User: A lone arginine supplies the only charge in a patch of greasy helix side chains beside a threonine-rich strand. That is the site on this archaeal Lrp/AsnC family transcriptional regulator, and the binder is a nanobody.

Target: MLSAYVLINTEAGKEKEVLDSLNSNDSVVDVSIVYGQYDLIAKVFLDDASDLPSFIMETIRPIGGITGTSTLLAAYDPSSA

Starting nanobody: QVQLVESGGGLVQAGGSLRLSCAASGAISSLNSITWFRQAPGKEREFVAAVNLNLGFTTYLPSVKGRFTISRDNAKNTVYLQMSSLKPEDTAVYYCGGGRWDFGFLADEVDYWGQGTQVTVSS

Here is the predicted structure of the unmutated complex.
Amino acid sequence: MLSAYVLINTEAGKEKEVLDSLNSNDSVVDVSIVYGQYDLIAKVFLDDASDLPSFIMETIRPIGGITGTSTLLAAYDPSSA
Amino acid sequence: QVQLVESGGGLVQAGGSLRLSCAASGAISSLNSITWFRQAPGKEREFVAAVNLNLGFTTYLPSVKGRFTISRDNAKNTVYLQMSSLKPEDTAVYYCGGGRWDFGFLADEVDYWGQGTQVTVSS
């Protein structure tokens, strides 16, 4: 199991709807609407890094209003210890 | 703007190998993924393989997994598709696409397209 941070862009005005959809997902630990180049950041747990493509395809992509994602993998996550 | 240019296509006998290149230029920092698609005559563009540009993870169409390998040379801003054990059904125009998703699985998720390169596999 590893932590990932999914940076998410949305259609204008869809941030809250996307946040609510992400919060309902069991793999999502935390999600925030943020300032900057991206609109939201979601902390998620993956069983393995090789699961990232299927996670994006099956969990993130079906959420309406998302226009793109960029993912960072945690090298160390003290909160998961 | 991003420009993508494919090269390396050609005619090859079944069982042979080819390496395709996708050279990227312009505002390439806006891309999160590069994806290879292919289009056989009379068919829609089909996903073949993708690479996440930040993490380097790859994913493949099941029918090409184990035969095709996607790789990249960051110094040249080039993504490669190494194709081995080629079959006549691999015959298509191969396109590289760039987009803002971690992986571009569908053609409408691609923001920038190359012109395509023909791959023909003879039996």

How does the pair fit together?

Expert: CDR3 runs along the strand and reaches over the helix, with CDR2 alongside and one hydrogen bond from CDR1. All structures and binding outcomes here come from computation, not measurement. Numbering is sequential along each chain, not an antibody scheme. Every mutation is in the nanobody, and each step is compared with the working design, the best so far.

User: CDR2's L55 rests against target T71 and L73. Should I expect L55A to boost binding?

Expert: No, a large decline is predicted. Alanine only grazes target T71 and leaves L73, probably too short to cover this nonpolar spot.

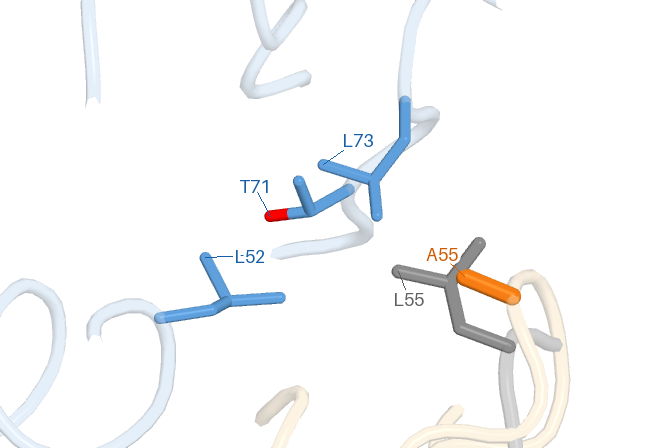
L55A near target T71 and L73, with the old side chain gray, the new one orange and the target's residues blue. In every panel, a dashed line is a polar contact in that particular model; the discussion ignores those that don't recur across predictions.

User: CDR1's N32 hydrogen-bonds to the backbone of target T69. Is N32Y/L55Q, which also replaces that leucine, an improvement or a regression?

Expert: A large predicted regression, with no reliable pose. Added bulk by the strand or a polar amide on a greasy spot could each be responsible.

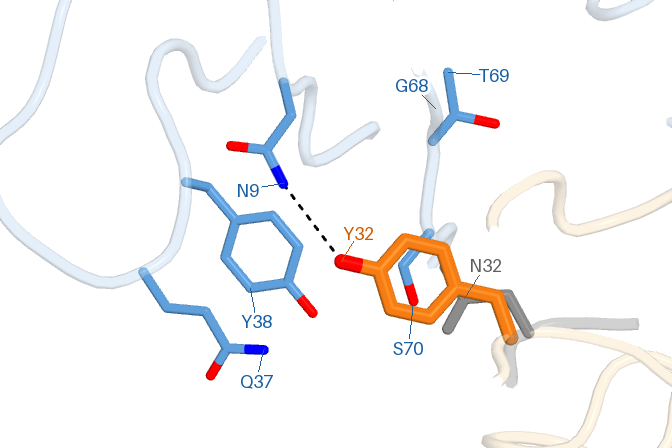
N32Y near target Y38, T69 and S70.

User: CDR3's F105 lies on target helix residues P53 and M57. Does F105I bind more tightly?

Expert: No, less tightly in the prediction. Isoleucine touches target M57 and R61 but leaves P53, and nanobody F103 loses target L52. A flat ring may span this surface better than a branched chain.

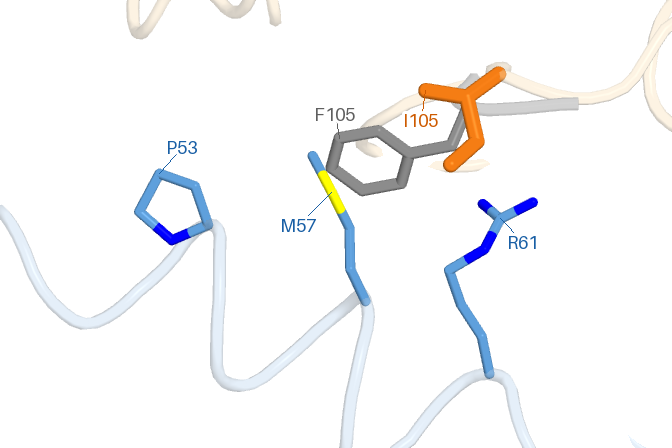
F105I with target P53, M57 and R61.

User: CDR2's N54 hydrogen-bonds to target S70. Does N54Y hold on more firmly?

Expert: Seemingly not; its modelled grip loosens. Tyrosine finds no lasting contact, the pose shifts, and nanobody N32 loses its bond to target T69. The ring is perhaps too bulky beside the strand.

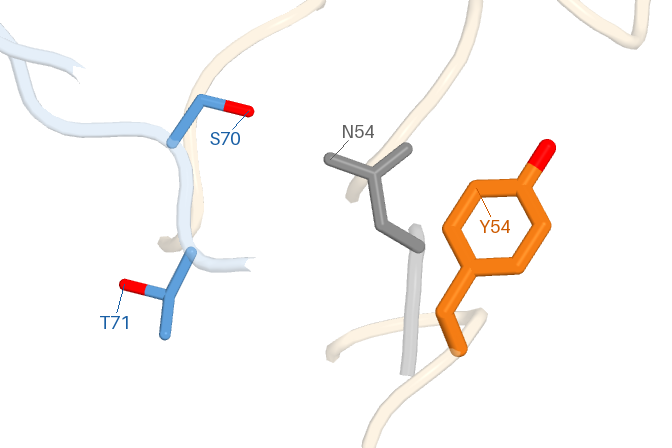
N54Y beside target S70 and T71.

User: CDR3's A107 has no stable contact with the target. Is it fair to say A107P outperforms the working design?

Expert: Yes, it is predicted to, and A107P is carried forward. Proline makes no stable contact either, though the backbone of nanobody F103 gains a hydrogen bond to target R61 and a few other contacts lapse. Proline restricts backbone motion, so it may hold the loop in a useful shape.

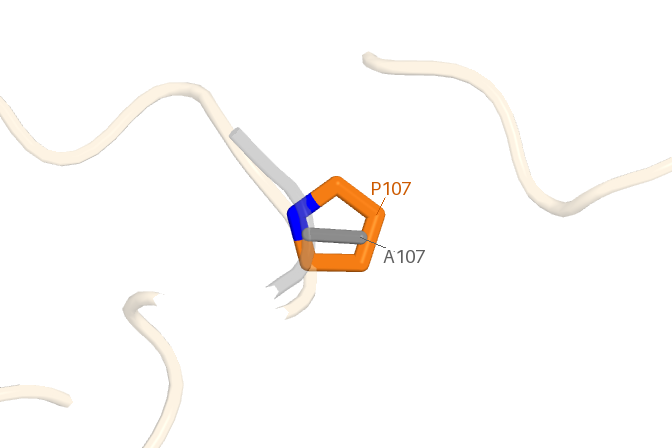
A107P, with no target residue close enough to draw.

User: In CDR3, R100 pairs backbone to backbone with target T69, and E109 forms a salt bridge with target R61. Does R100P/E109L strengthen or weaken the complex?

Expert: It strengthens the predicted complex, and both mutations join the working design. Proline keeps the backbone bond and touches target G68. Leucine gives up the salt bridge but lies against target M57 and R61, while nanobody F103 and L106 also reach M57. Nonpolar cover may be worth more than an exposed charge pair, but neither mutation can be credited alone.

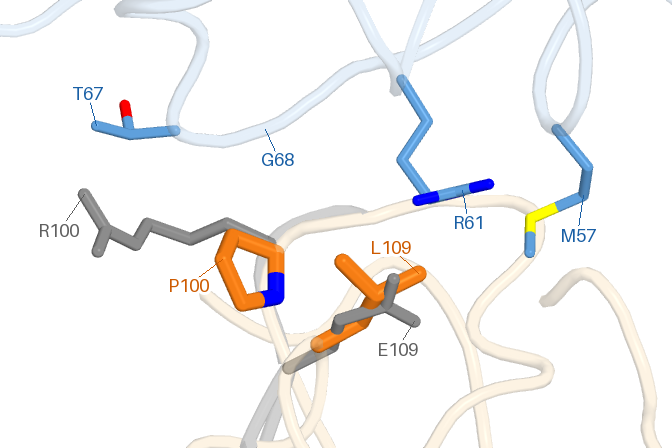
R100P/E109L with target M57, R61, T67 and G68.

User: In CDR2, L55 touches target T71 and L73, and F57 touches target A49, P53 and L73. Should I expect a boost from L55M/F57W?

Expert: No, expect a steep decline; the prediction finds no dependable pose. Both replacements are hydrophobic, so shape or crowding is the likelier problem, at either position.

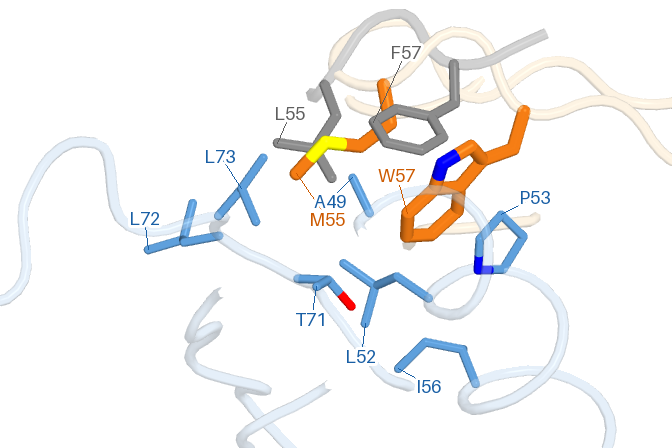
L55M/F57W near target A49, P53, T71 and L73.

User: F57I/P100T changes that same phenylalanine, plus the proline against target G68 and T69. Improvement or regression?

Expert: A predicted improvement, and the new working design. Isoleucine sits on target A49, L52 and P53, trading L73 for L52. Threonine keeps the backbone pairing with target T69 and adds a hydrogen bond to the T67 backbone. A snugger helix fit, the extra strand bond or both could explain the gain.

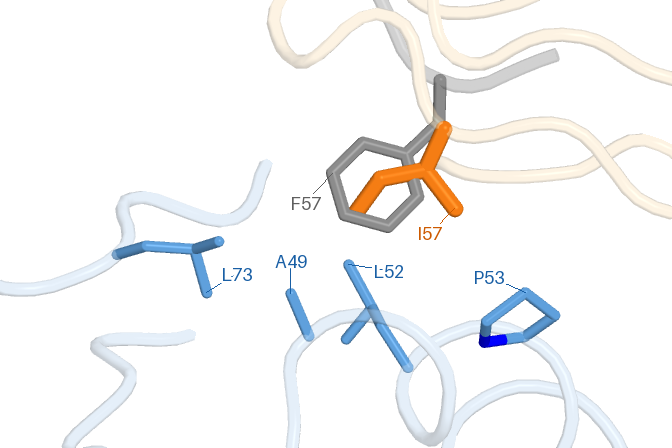
F57I with target A49, L52, P53 and L73.

User: N54 now only brushes target S70, while CDR3's D102 touches target I56 and S70 and hydrogen-bonds to T69 and T71. Does N54D/D102L bind more tightly?

Expert: No, far less tightly by prediction, with no trustworthy pose. Leucine cannot make aspartate's side-chain hydrogen bonds, a plausible cause, though the new charge at nanobody position 54 may contribute.

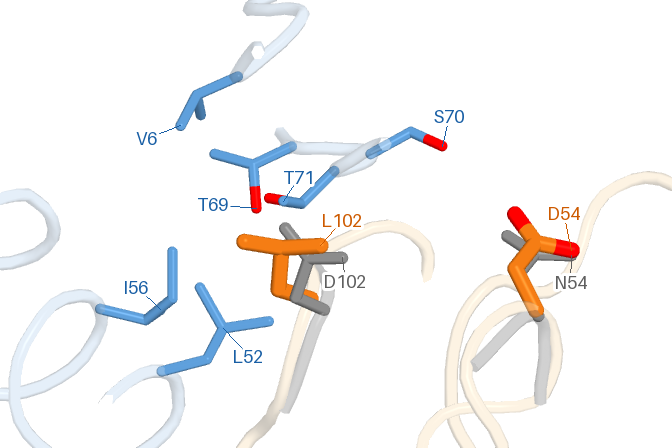
N54D/D102L laid onto the earlier design's pose, near target I56, T69, S70 and T71.

User: F105 still covers target P53 and M57. Does F105Q hold on more firmly?

Expert: Seemingly not; the computed grip weakens. Glutamine keeps only target M57, and nanobody I57 comes away from target A49, L52 and P53. As with isoleucine, losing the ring's contact with P53 may matter.

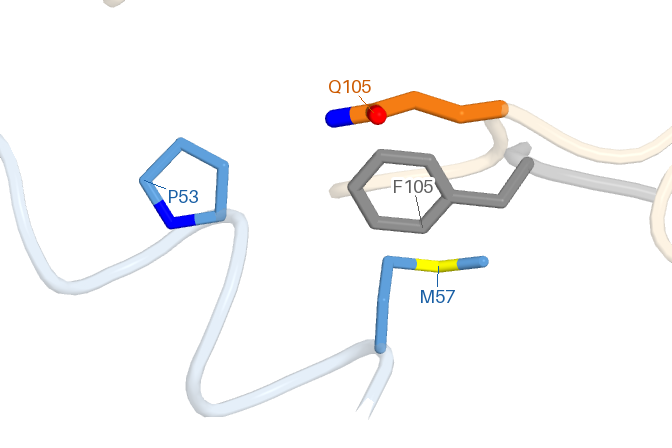
F105Q with target P53 and M57.

User: D102 bonds to the strand, and its neighbour F103 sits on target L52, P53 and I56. Would D102N/F103E outperform the working design?

Expert: It is predicted to underperform badly, and no convincing pose emerges. Asparagine swaps a hydrogen-bond acceptor for a donor, and glutamate brings charge to a greasy patch. Either could be costly.

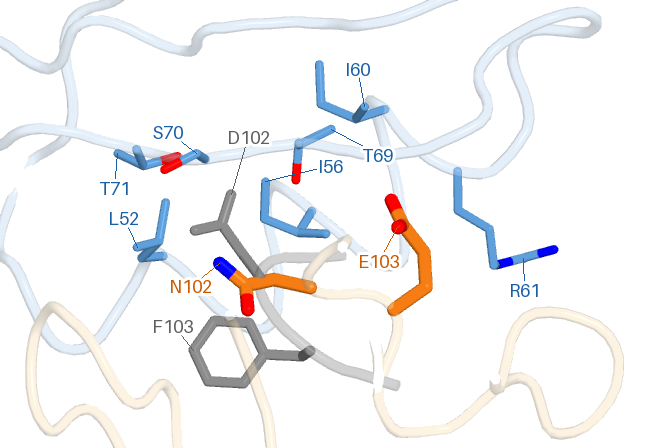
D102N/F103E laid onto the earlier design's pose, near target L52, I56, T69 and T71.

User: Back at L55, against target T71 and L73, does L55F strengthen or weaken the complex?

Expert: It weakens it greatly in the model. The ring touches target L72 and L73 but leaves T71, and nanobody I57 loses target A49. Since alanine also fares poorly, the spot seems to suit leucine's particular size and shape.

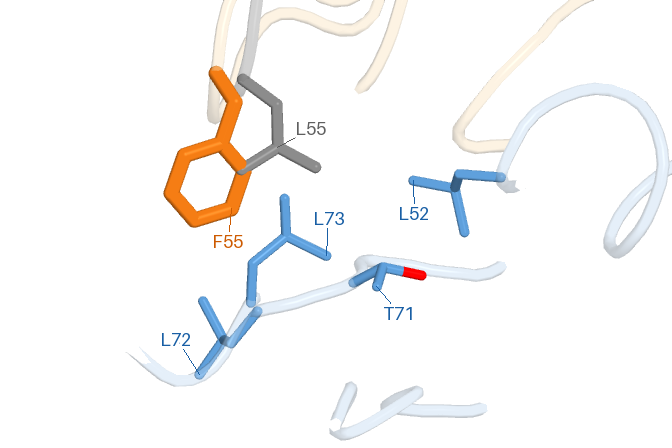
L55F with target T71, L72 and L73.

User: CDR2's T58 skims target P53. CDR3's W101 touches target I56, I60, R61 and I66 through T69, and hydrogen-bonds to the T67 backbone. Should T58V/W101Y boost binding?

Expert: No, a sharp decline is expected. Valine has no lasting contact. Tyrosine loses target I60 and bonds to the I66 backbone instead, while nanobody I57 leaves the helix. The smaller ring may underfill the space between helix and strand, though valine's share is unknown.

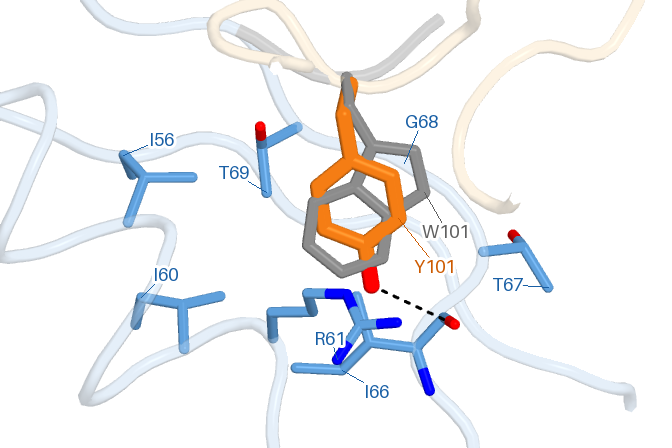
W101Y among target I56, I60, R61, I66 and T67.

User: CDR2's T59 leans on target P53. Is T59L an improvement or a regression?

Expert: A large regression in predicted binding. Leucine still touches target P53, but nanobody D102 and F103 both lose target I56. The extra bulk may nudge CDR3 out of place.

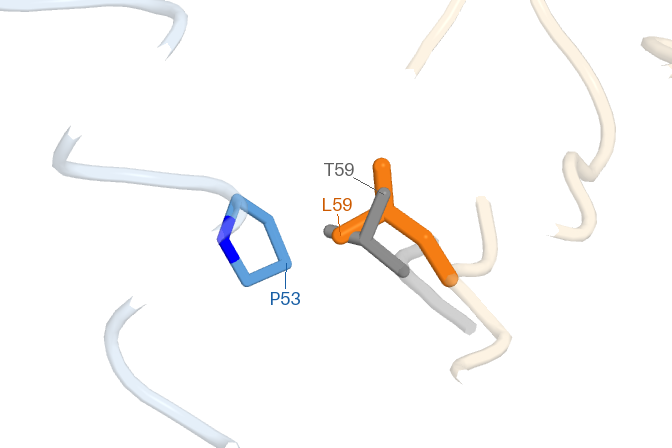
T59L beside target P53.

User: F103 covers target L52, P53 and I56, and CDR3's L106 touches target R61. Does F103Y/L106P bind more tightly?

Expert: No, much less tightly, the prediction says. Both keep their contacts, tyrosine adds target M57, and nanobody D108 forms a salt bridge with R61, though F105 loses target P53. The contacts hardly explain so large a drop; a hydroxyl in greasy surroundings or a constrained backbone might.

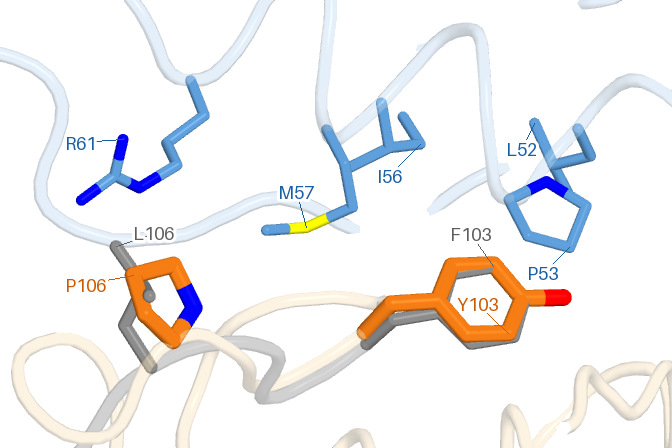
F103Y/L106P with target L52, P53, I56, M57 and R61.

User: Does L106Y, changing only that leucine on target R61, hold on more firmly?

Expert: Seemingly not; its predicted grip stays similar, so the working design keeps leucine. Tyrosine also lies on target R61, and the salt bridge from nanobody D108 appears again without evident benefit. This position seems to have room for a ring.

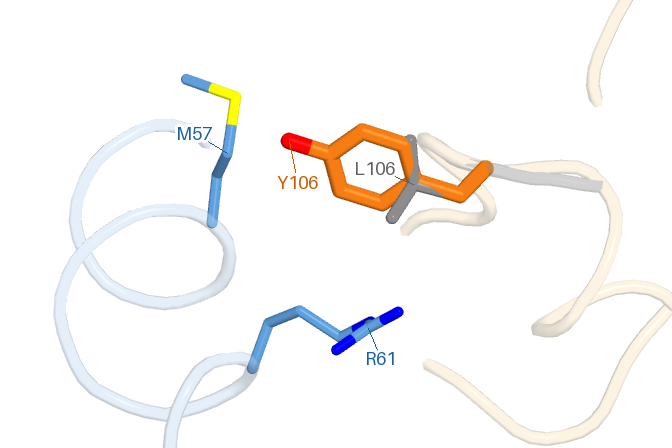
L106Y near target M57 and R61.

User: W101 sits between helix and strand, and F105 on target P53 and M57. Is it fair to say W101Y/F105M outperforms the working design?

Expert: No, it is computed to fall far short. Tyrosine loses target I56 and I60, again moving its hydrogen bond to I66, and methionine keeps only target M57. Both probably reduce helix coverage, but their effects cannot be separated.

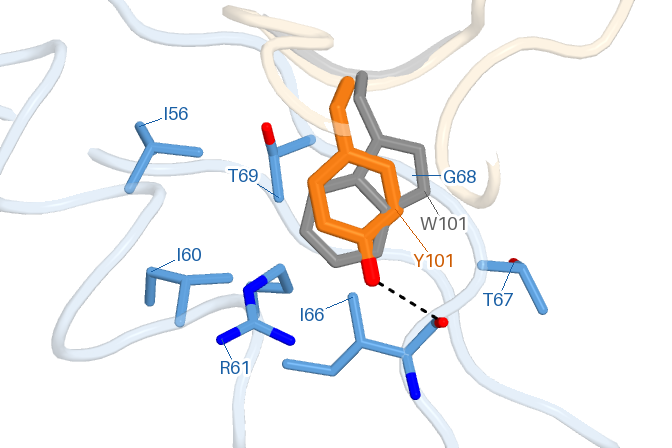
W101Y with target I56, I60, I66 and T67.

User: Does F105Y, adding a hydroxyl to the ring on target P53 and M57, strengthen or weaken the complex?

Expert: It weakens the modelled complex severely. Tyrosine keeps both contacts, yet nanobody I57 loses target A49, L52 and P53. So touching P53 is not enough; the hydroxyl may disturb how the loops sit together on the helix.

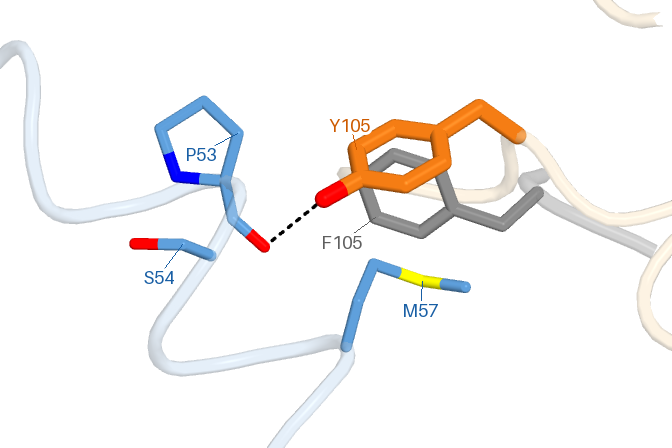
F105Y with target P53, S54 and M57.

User: Which design comes out best overall?

Expert: The one carrying F57I/R100T/A107P/E109L. It is predicted to bind far better than the start, with a confidently modelled interface.

Final nanobody: QVQLVESGGGLVQAGGSLRLSCAASGAISSLNSITWFRQAPGKEREFVAAVNLNLGITTYLPSVKGRFTISRDNAKNTVYLQMSSLKPEDTAVYYCGGGTWDFGFLPDLVDYWGQGTQVTVSS

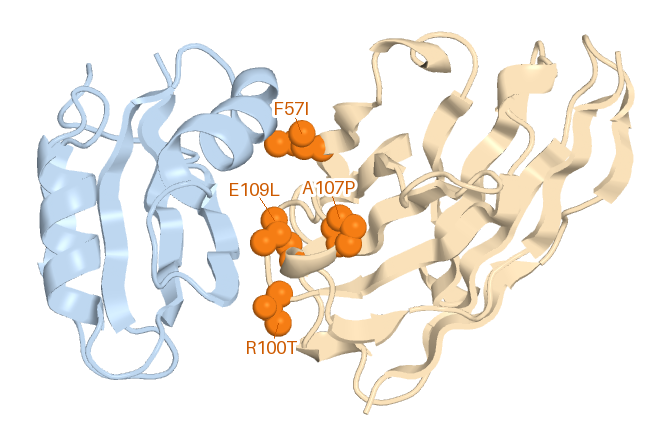
The whole final complex, with the target pale blue, the nanobody pale orange and side chains that differ from the start as orange spheres.

User: What does this target want from a binder?

Expert: The predictions favor hydrogen bonds along its strand and closely fitted nonpolar side chains on its helix. Nanobody T100 and D102 bond to the target's T67 to T71 stretch, helped by N32, while W101 bridges strand and helix. Phenylalanines at 103 and 105 cover target L52, P53, I56 and M57. Much of the support for positions 100 to 103 comes from paired mutations, so it is less certain.

In CDR2, the predictions favor leucine at 55 against target T71 and L73, isoleucine at 57 on the helix, and compact polar residues at 54 and 59. In CDR3, proline at 107 helps without steady contact. Target R61 seems not to need a salt bridge: leucine serves at 109, and leucine or tyrosine at 106.

The changes to avoid, by these predictions, are extra bulk at 54 or 59, resizing 55, and replacing W101, D102, F103 or F105, even with close chemical relatives.